Researcher: The target is a DUF2513 domain-containing protein from Bacillota, and the binder is a helical minibinder of 74 residues.

Target sequence: MKLNFDRVRFLLLDIEENIPLNHFKEFNSQESEDDVYTLKKLIEAGFINATVSNFMDGNTTIYVKELTYNGHEFLNNIRNPKAVEHTKNVLKEIGSASLQIMSQVASEFMMKQLGL

Starting binder: QLTEEEMLKKITKQYLKDLLGGKEPSEEAIEQFAEFFLKHGSEESIDKFFSNTEEIKKILELLIKEIEKKSKKQ

Here is the predicted structure of the unmutated complex.
Amino acid sequence: MKLNFDRVRFLLLDIEENIPLNHFKEFNSQESEDDVYTLKKLIEAGFINATVSNFMDGNTTIYVKELTYNGHEFLNNIRNPKAVEHTKNVLKEIGSASLQIMSQVASEFMMKQLGL
Amino acid sequence: QLTEEEMLKKITKQYLKDLLGGKEPSEEAIEQFAEFFLKHGSEESIDKFFSNTEEIKKILELLIKEIEKKSKKQ
């Protein structure tokens, strides 16, 4: 399985907009293996706080709570449609789907856009 | 969207079902185990707690024994 940038961005926006303070949203692998994989990578990158439960039948359930400080920072760098377009083009050229590269490329683009 | 209590009950139910070989746990077992976890767990320890199968087995065994003694019906 590999990351999809549009799906990463969608999930981060959904978490920010639709999860109230001290509440959790359930995701499970029976509904979407891609979303569970994406959320696992977001946890590993330190962009979201979540609880992961693995069951003996092979089902994985993730209860997502919130974006971390770094998750908010990353999402802010990928809100701008031009930052999205630039980041996707760079990822395509180098053949990468890494969150680390997505974060770095988006951050550098936004710094240049803001004259920083 | 789920409160922490609702989330813990869902996790507890699935975990108890795994330990019972796929059989549905009673609502009383779910409530007692979830309540025990809320009183004795912290947010930082939730992931650690559910990753430790042996400790959960011991807690479940104690809860099942307490429930069976209370509900002596044959």

Where is the site?

Modeller: Mainly on strands and loops, around target residues 18–26 and 49–65. All structures and binding effects here are computed, so treat them as plausible estimates rather than measurements.

Researcher: The first mutant is L2H+I11K+Q14F+D18V, in the binder's opening loop and first helix. What do the original residues touch?

Modeller: The starting design has no reliable placement, so that is unknown. The mutant ranks lower and is also unplaced, leaving no contacts to explain why.

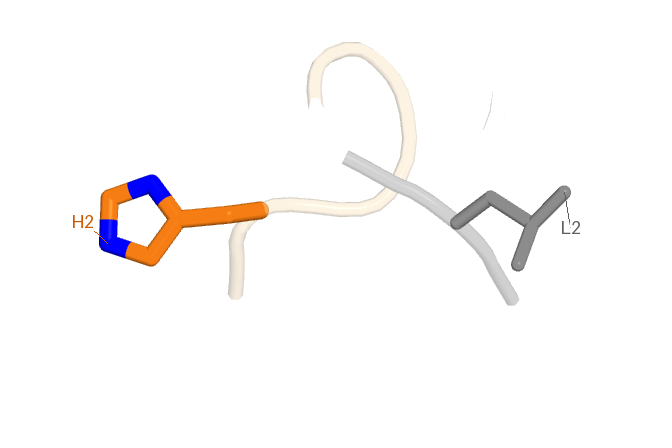
L2H, with the old binder overlaid on the new pose and no target residue near enough to draw; close-ups show old side chains gray, new ones orange and target residues blue. Dashes in these pictures mark polar contacts in a single prediction; the discussion ignores those that don't recur across predictions.

Researcher: What about D18H alone?

Modeller: It ranks about the same. Exchanging the acid for an imidazole leaves the placement uncertain, and the starting design stays.

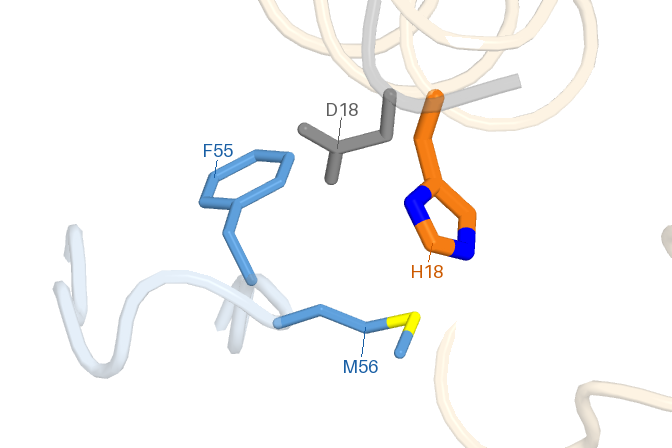
D18H with target F55 and M56.

Researcher: And L2M+F37L+D47R, in the opening loop, second helix and third helix?

Modeller: This outperforms the start in silico and becomes the best design so far, with a definite pose. M2 forms a backbone-to-backbone hydrogen bond with target F24 and rests against target F24 and Y63. R47 lies against target A50 and T51, while L37 has no lasting contact. This mutant alone cannot apportion the credit.

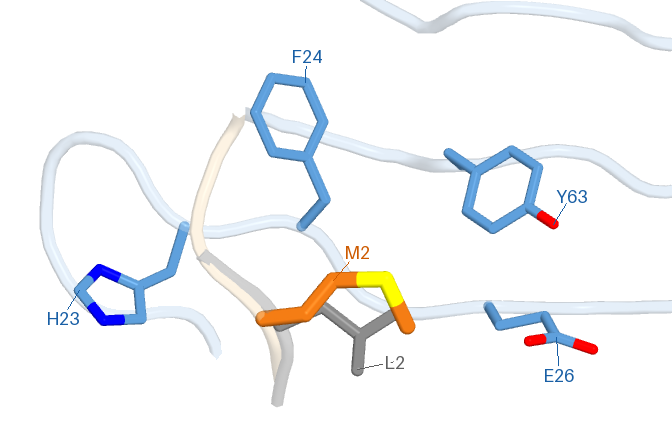
L2M with target H23, F24, E26 and Y63.

Researcher: Next is K10L+L19N+F50W. K10 forms a salt bridge with target E26, L19 leans on target M56, and F50 grazes target residues 51–53.

Modeller: That is expected to reduce affinity sharply, and the pose becomes unreliable. Losing the charge pair, making a hydrophobic contact polar or crowding the strand with tryptophan could each contribute.

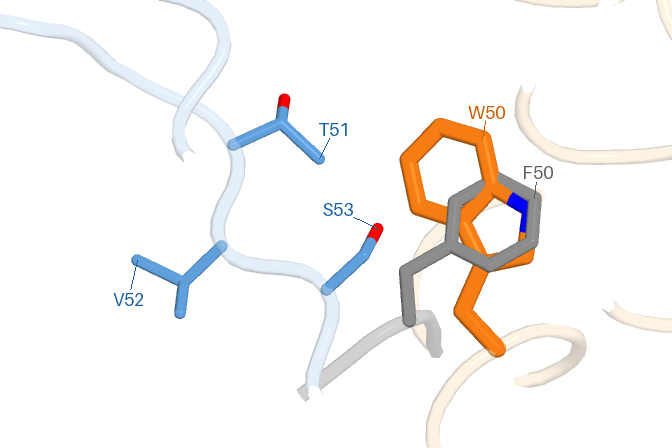
F50W with target T51, V52 and S53.

Researcher: Y15, in the first helix, hydrogen-bonds to the target's N54 backbone and contacts its F55. How does Y15F fare?

Modeller: It ranks lower, with no dependable placement. Phenylalanine lacks the hydroxyl, so this version of the binder probably relies on that hydrogen bond.

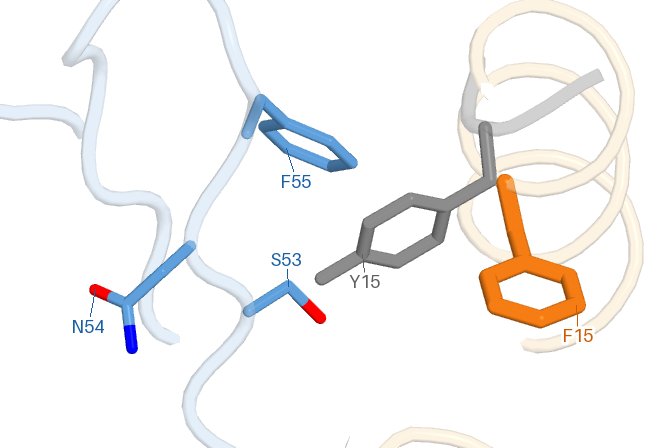
Y15F with target S53, N54 and F55.

Researcher: Its neighbour Q14 also touches target F55. What does Q14R do?

Modeller: It is expected to enhance affinity and is carried forward. Arginine keeps the F55 contact and adds a salt bridge to target D57, which likely outweighs binder Q1 losing touch with target H23.

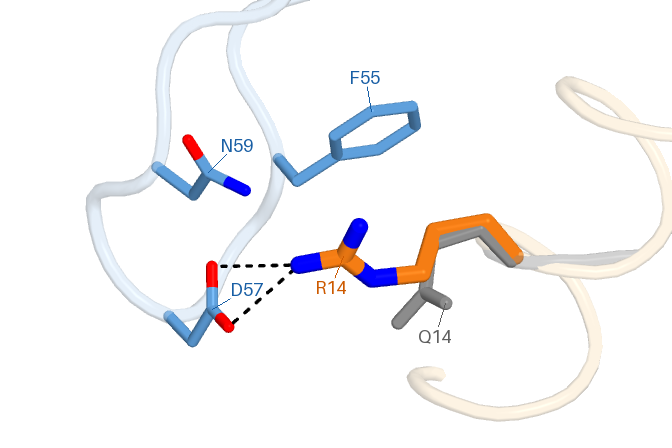
Q14R with target F55, D57 and N59.

Researcher: M2L+R47D restores two original residues. M2 currently meets target F24 and Y63, and R47 meets target A50 and T51.

Modeller: The mutant underperforms in silico. L2 keeps the backbone bond and Y63 contact but no longer nestles against F24, and D47 only brushes its partners. Binder residues 11, 15 and 19 also lose contacts. M2, R47 or both therefore seem useful, though a pose survives without them.

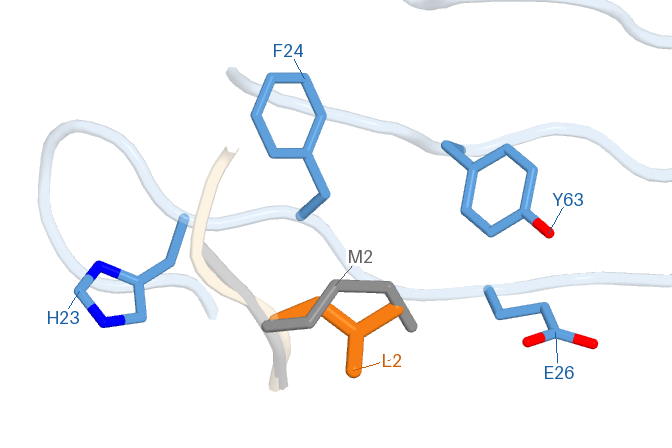
M2L with target H23, F24, E26 and Y63.

Researcher: Consider Q1S+L8V. Q1 hydrogen-bonds to the target's N18 backbone and touches its P20 and K25. L8, in the first helix, has no consistent target partner.

Modeller: The pair ranks higher and is kept. S1 hydrogen-bonds to target H23, while binder T3 loses its contact there. Binder E43 gains contact with target F24, and R47 bonds to the target's A50 backbone. V8 stays off the interface. The binder may be seated better, through either replacement.

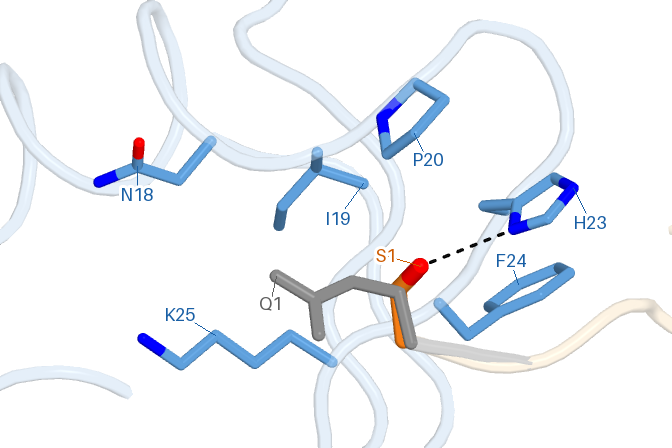
Q1S with target N18, P20, H23, F24 and K25.

Researcher: How about H40N, at a second-helix position without steady target contact?

Modeller: The ranking is essentially unchanged, so H40 stays. Asparagine finds no partner either, although binder T3 regains target H23.

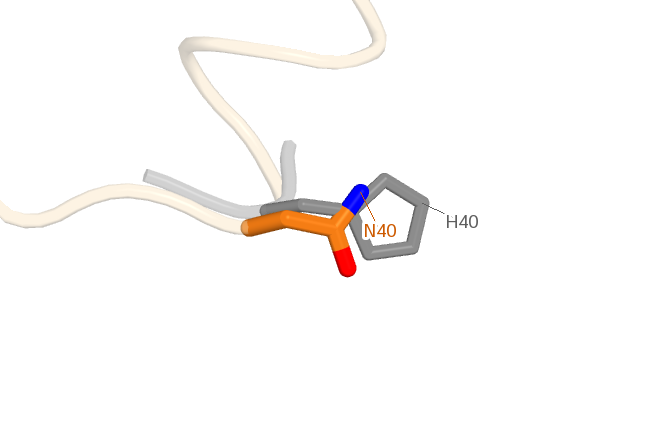
H40N, with no target residue near enough to draw.

Researcher: Now Y15F+T53R. Y15 touches target S53 and F55, and both Y15 and the fourth helix's T53 hydrogen-bond to the target's N54 backbone.

Modeller: Together they are expected to help, giving the best design so far. F15 keeps the ring contacts, R53 bonds to the target's F55 backbone, and binder F50 gains a backbone hydrogen bond to target S53. These bonds may make the hydroxyl dispensable. The binder has changed since Y15F alone ranked lower, so arginine's role remains an inference.

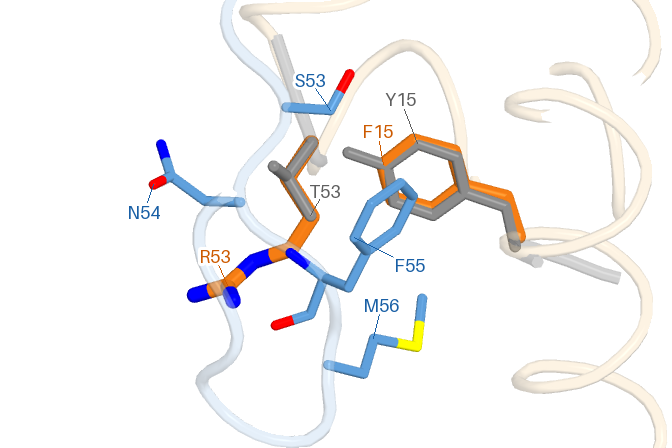
Y15F and T53R with target S53, N54, F55 and M56.

Researcher: What of I11V+L62K? I11 sits against target F55 and Y63, while L62, in the fourth helix, has no regular target contact.

Modeller: It ranks far lower and has no trustworthy pose. Valine may fill the space less well, or lysine may disturb the binder's own fold; the pair cannot distinguish these.

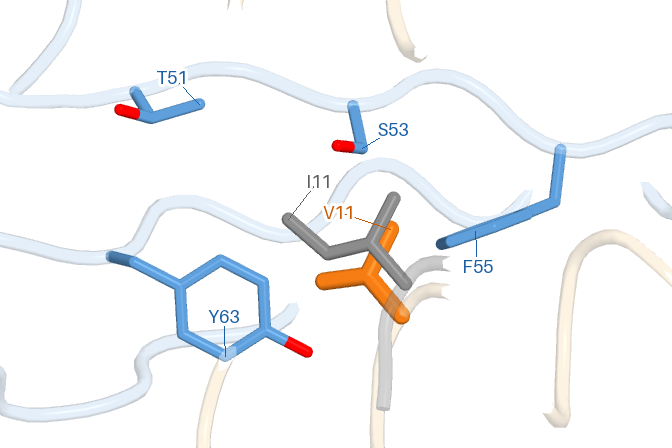
I11V with target T51, S53, F55 and Y63.

Researcher: And E4L+I11A? E4, early in the first helix, lies against target F24, and I11 again meets both aromatic rings.

Modeller: This is expected to hurt badly, and the placement is again uncertain. Alanine plausibly leaves a gap beside the rings, though E4L may contribute.

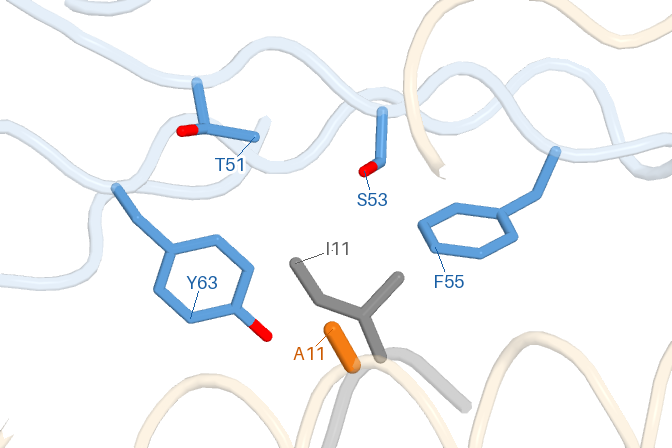
I11A with target T51, S53, F55 and Y63.

Researcher: K57, in the fourth helix, rests on target M56. What happens with K57D?

Modeller: It ranks lower. Aspartate loses that contact, probably because it lacks lysine's long hydrocarbon stem. Binder I11 and L19 also lose target F55 and M56 respectively, although R53 gains a bond to the target's N54 backbone.

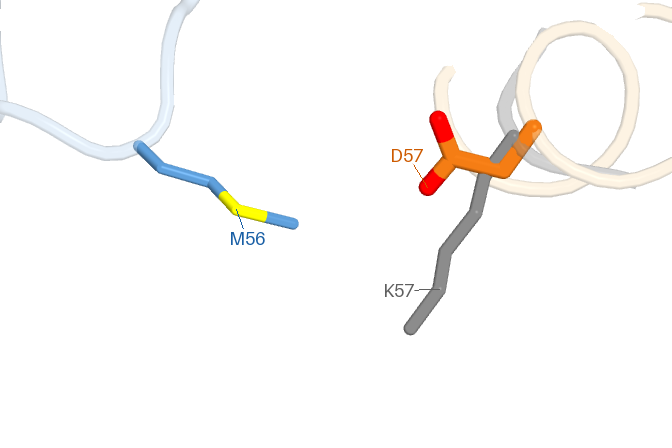
K57D with target M56.

Researcher: Take M2F+T3R+E4S+E43A. M2 holds the target's F24 backbone and Y63, T3 skims target residues 22–24, and E4 touches target F24. E43, in the third helix, forms a salt bridge with target K65.

Modeller: It underperforms heavily in silico, with no convincing pose. Reshaping the binder's tip while removing a charge pair may cost too much, but no single replacement can be blamed.

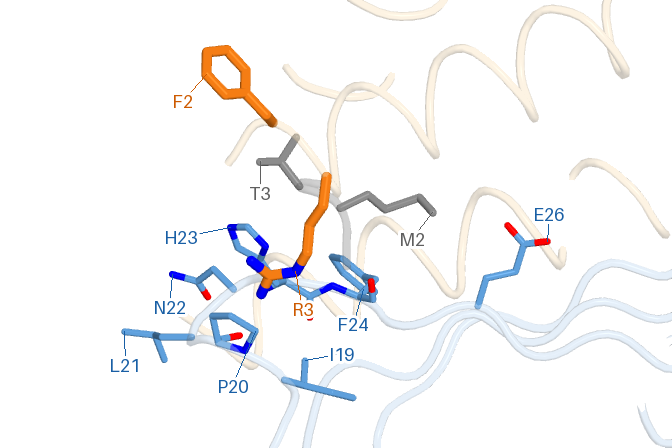
M2F and T3R, overlaid on the earlier design's pose, with target N22, H23, F24 and E26.

Researcher: Then E4F+I11V+F49L+I67V. E4 touches target F24, and I11 target F55 and Y63. F49 and I67, in the third and fourth helices, lack steady target contacts.

Modeller: This is expected to enhance affinity, and all four are kept. F4 meets target F24, plausibly a good ring-to-ring fit. V11 retains only target Y63, and L49 and V67 stay off the interface. Binder M7, D18 and R47 gain contacts with target T51, F55 and F24 respectively, while S1, L19 and E43 lose some. Valine is evidently tolerated here, which casts suspicion on L62K in the earlier pair.

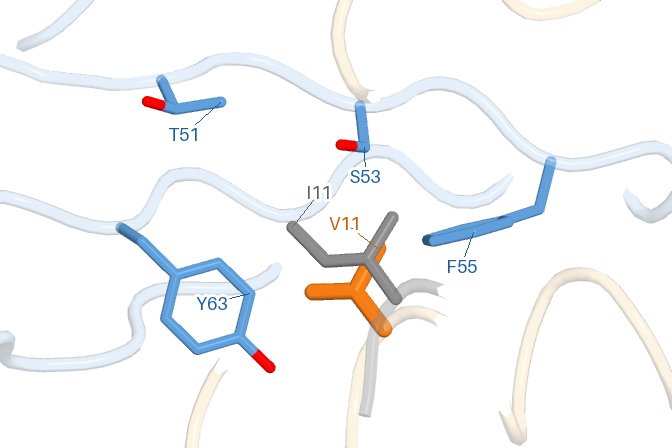
I11V with target T51, S53, F55 and Y63.

Researcher: What about M7Y+D18F+S51M+R53S? M7 touches target F24, T51 and Y63, and D18 target F55 and M56. D18, the third helix's S51 and R53 hydrogen-bond to the target backbone at M56, V52 and F55 respectively.

Modeller: It ranks much lower. Y7 keeps only target Y63, F18 lies against target residues 55–57, M51 touches target T51, and binder S53 scarcely reaches target N54. Those backbone bonds vanish, as does R14's salt bridge. Added hydrophobic bulk apparently cannot make up for them, though the individual effects are unresolved.

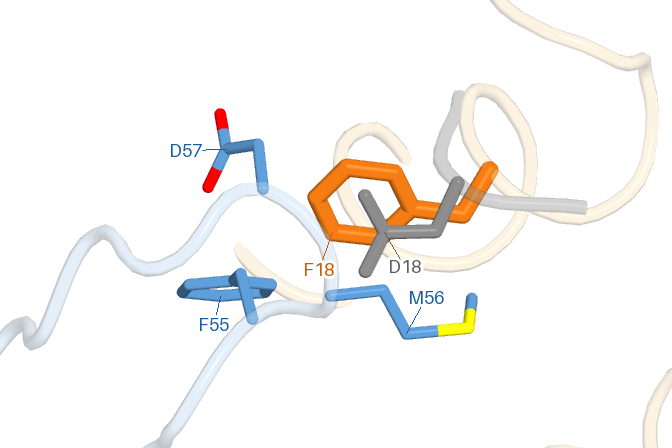
D18F with target F55, M56 and D57.

Researcher: Which design is best overall?

Modeller: The one completed by E4F+I11V+F49L+I67V. It ranks far above the start, with a confidently predicted interface.

Final binder: SMTFEEMVKKVTKRFLKDLLGGKEPSEEAIEQFAEFLLKHGSEESIRKLFSNREEIKKILELLIKEVEKKSKKQ

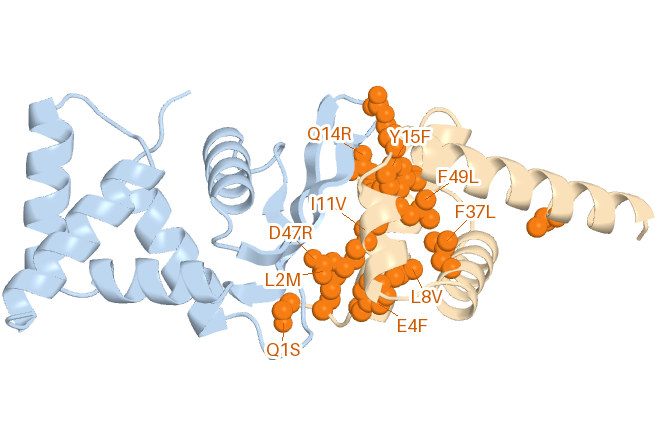
The final complex, with the target pale blue, the binder pale orange and side chains that differ from the start as orange spheres.

Researcher: So what does this target want from a binder?

Modeller: The predictions favor hydrophobic cover for the target's F24, Y63 and F55, supplied by binder M2, F4, M7, V11 and F15, and a long side chain such as K57 against target M56. They favor complementary charges, with binder K10, R14 and E43 facing target E26, D57 and K65.

They also favor hydrogen bonding: binder M2 to the target's F24 backbone, S1 to target H23, R47 to target N49 and T51, and D18, F50, S51 and R53 along target residues 52–56.

Avoid aspartate at binder position 57. With less certainty, since these came in groups, avoid alanine at 11, lysine at 62, removing the salt bridges, and trading polar backbone partners for bulky hydrophobic residues.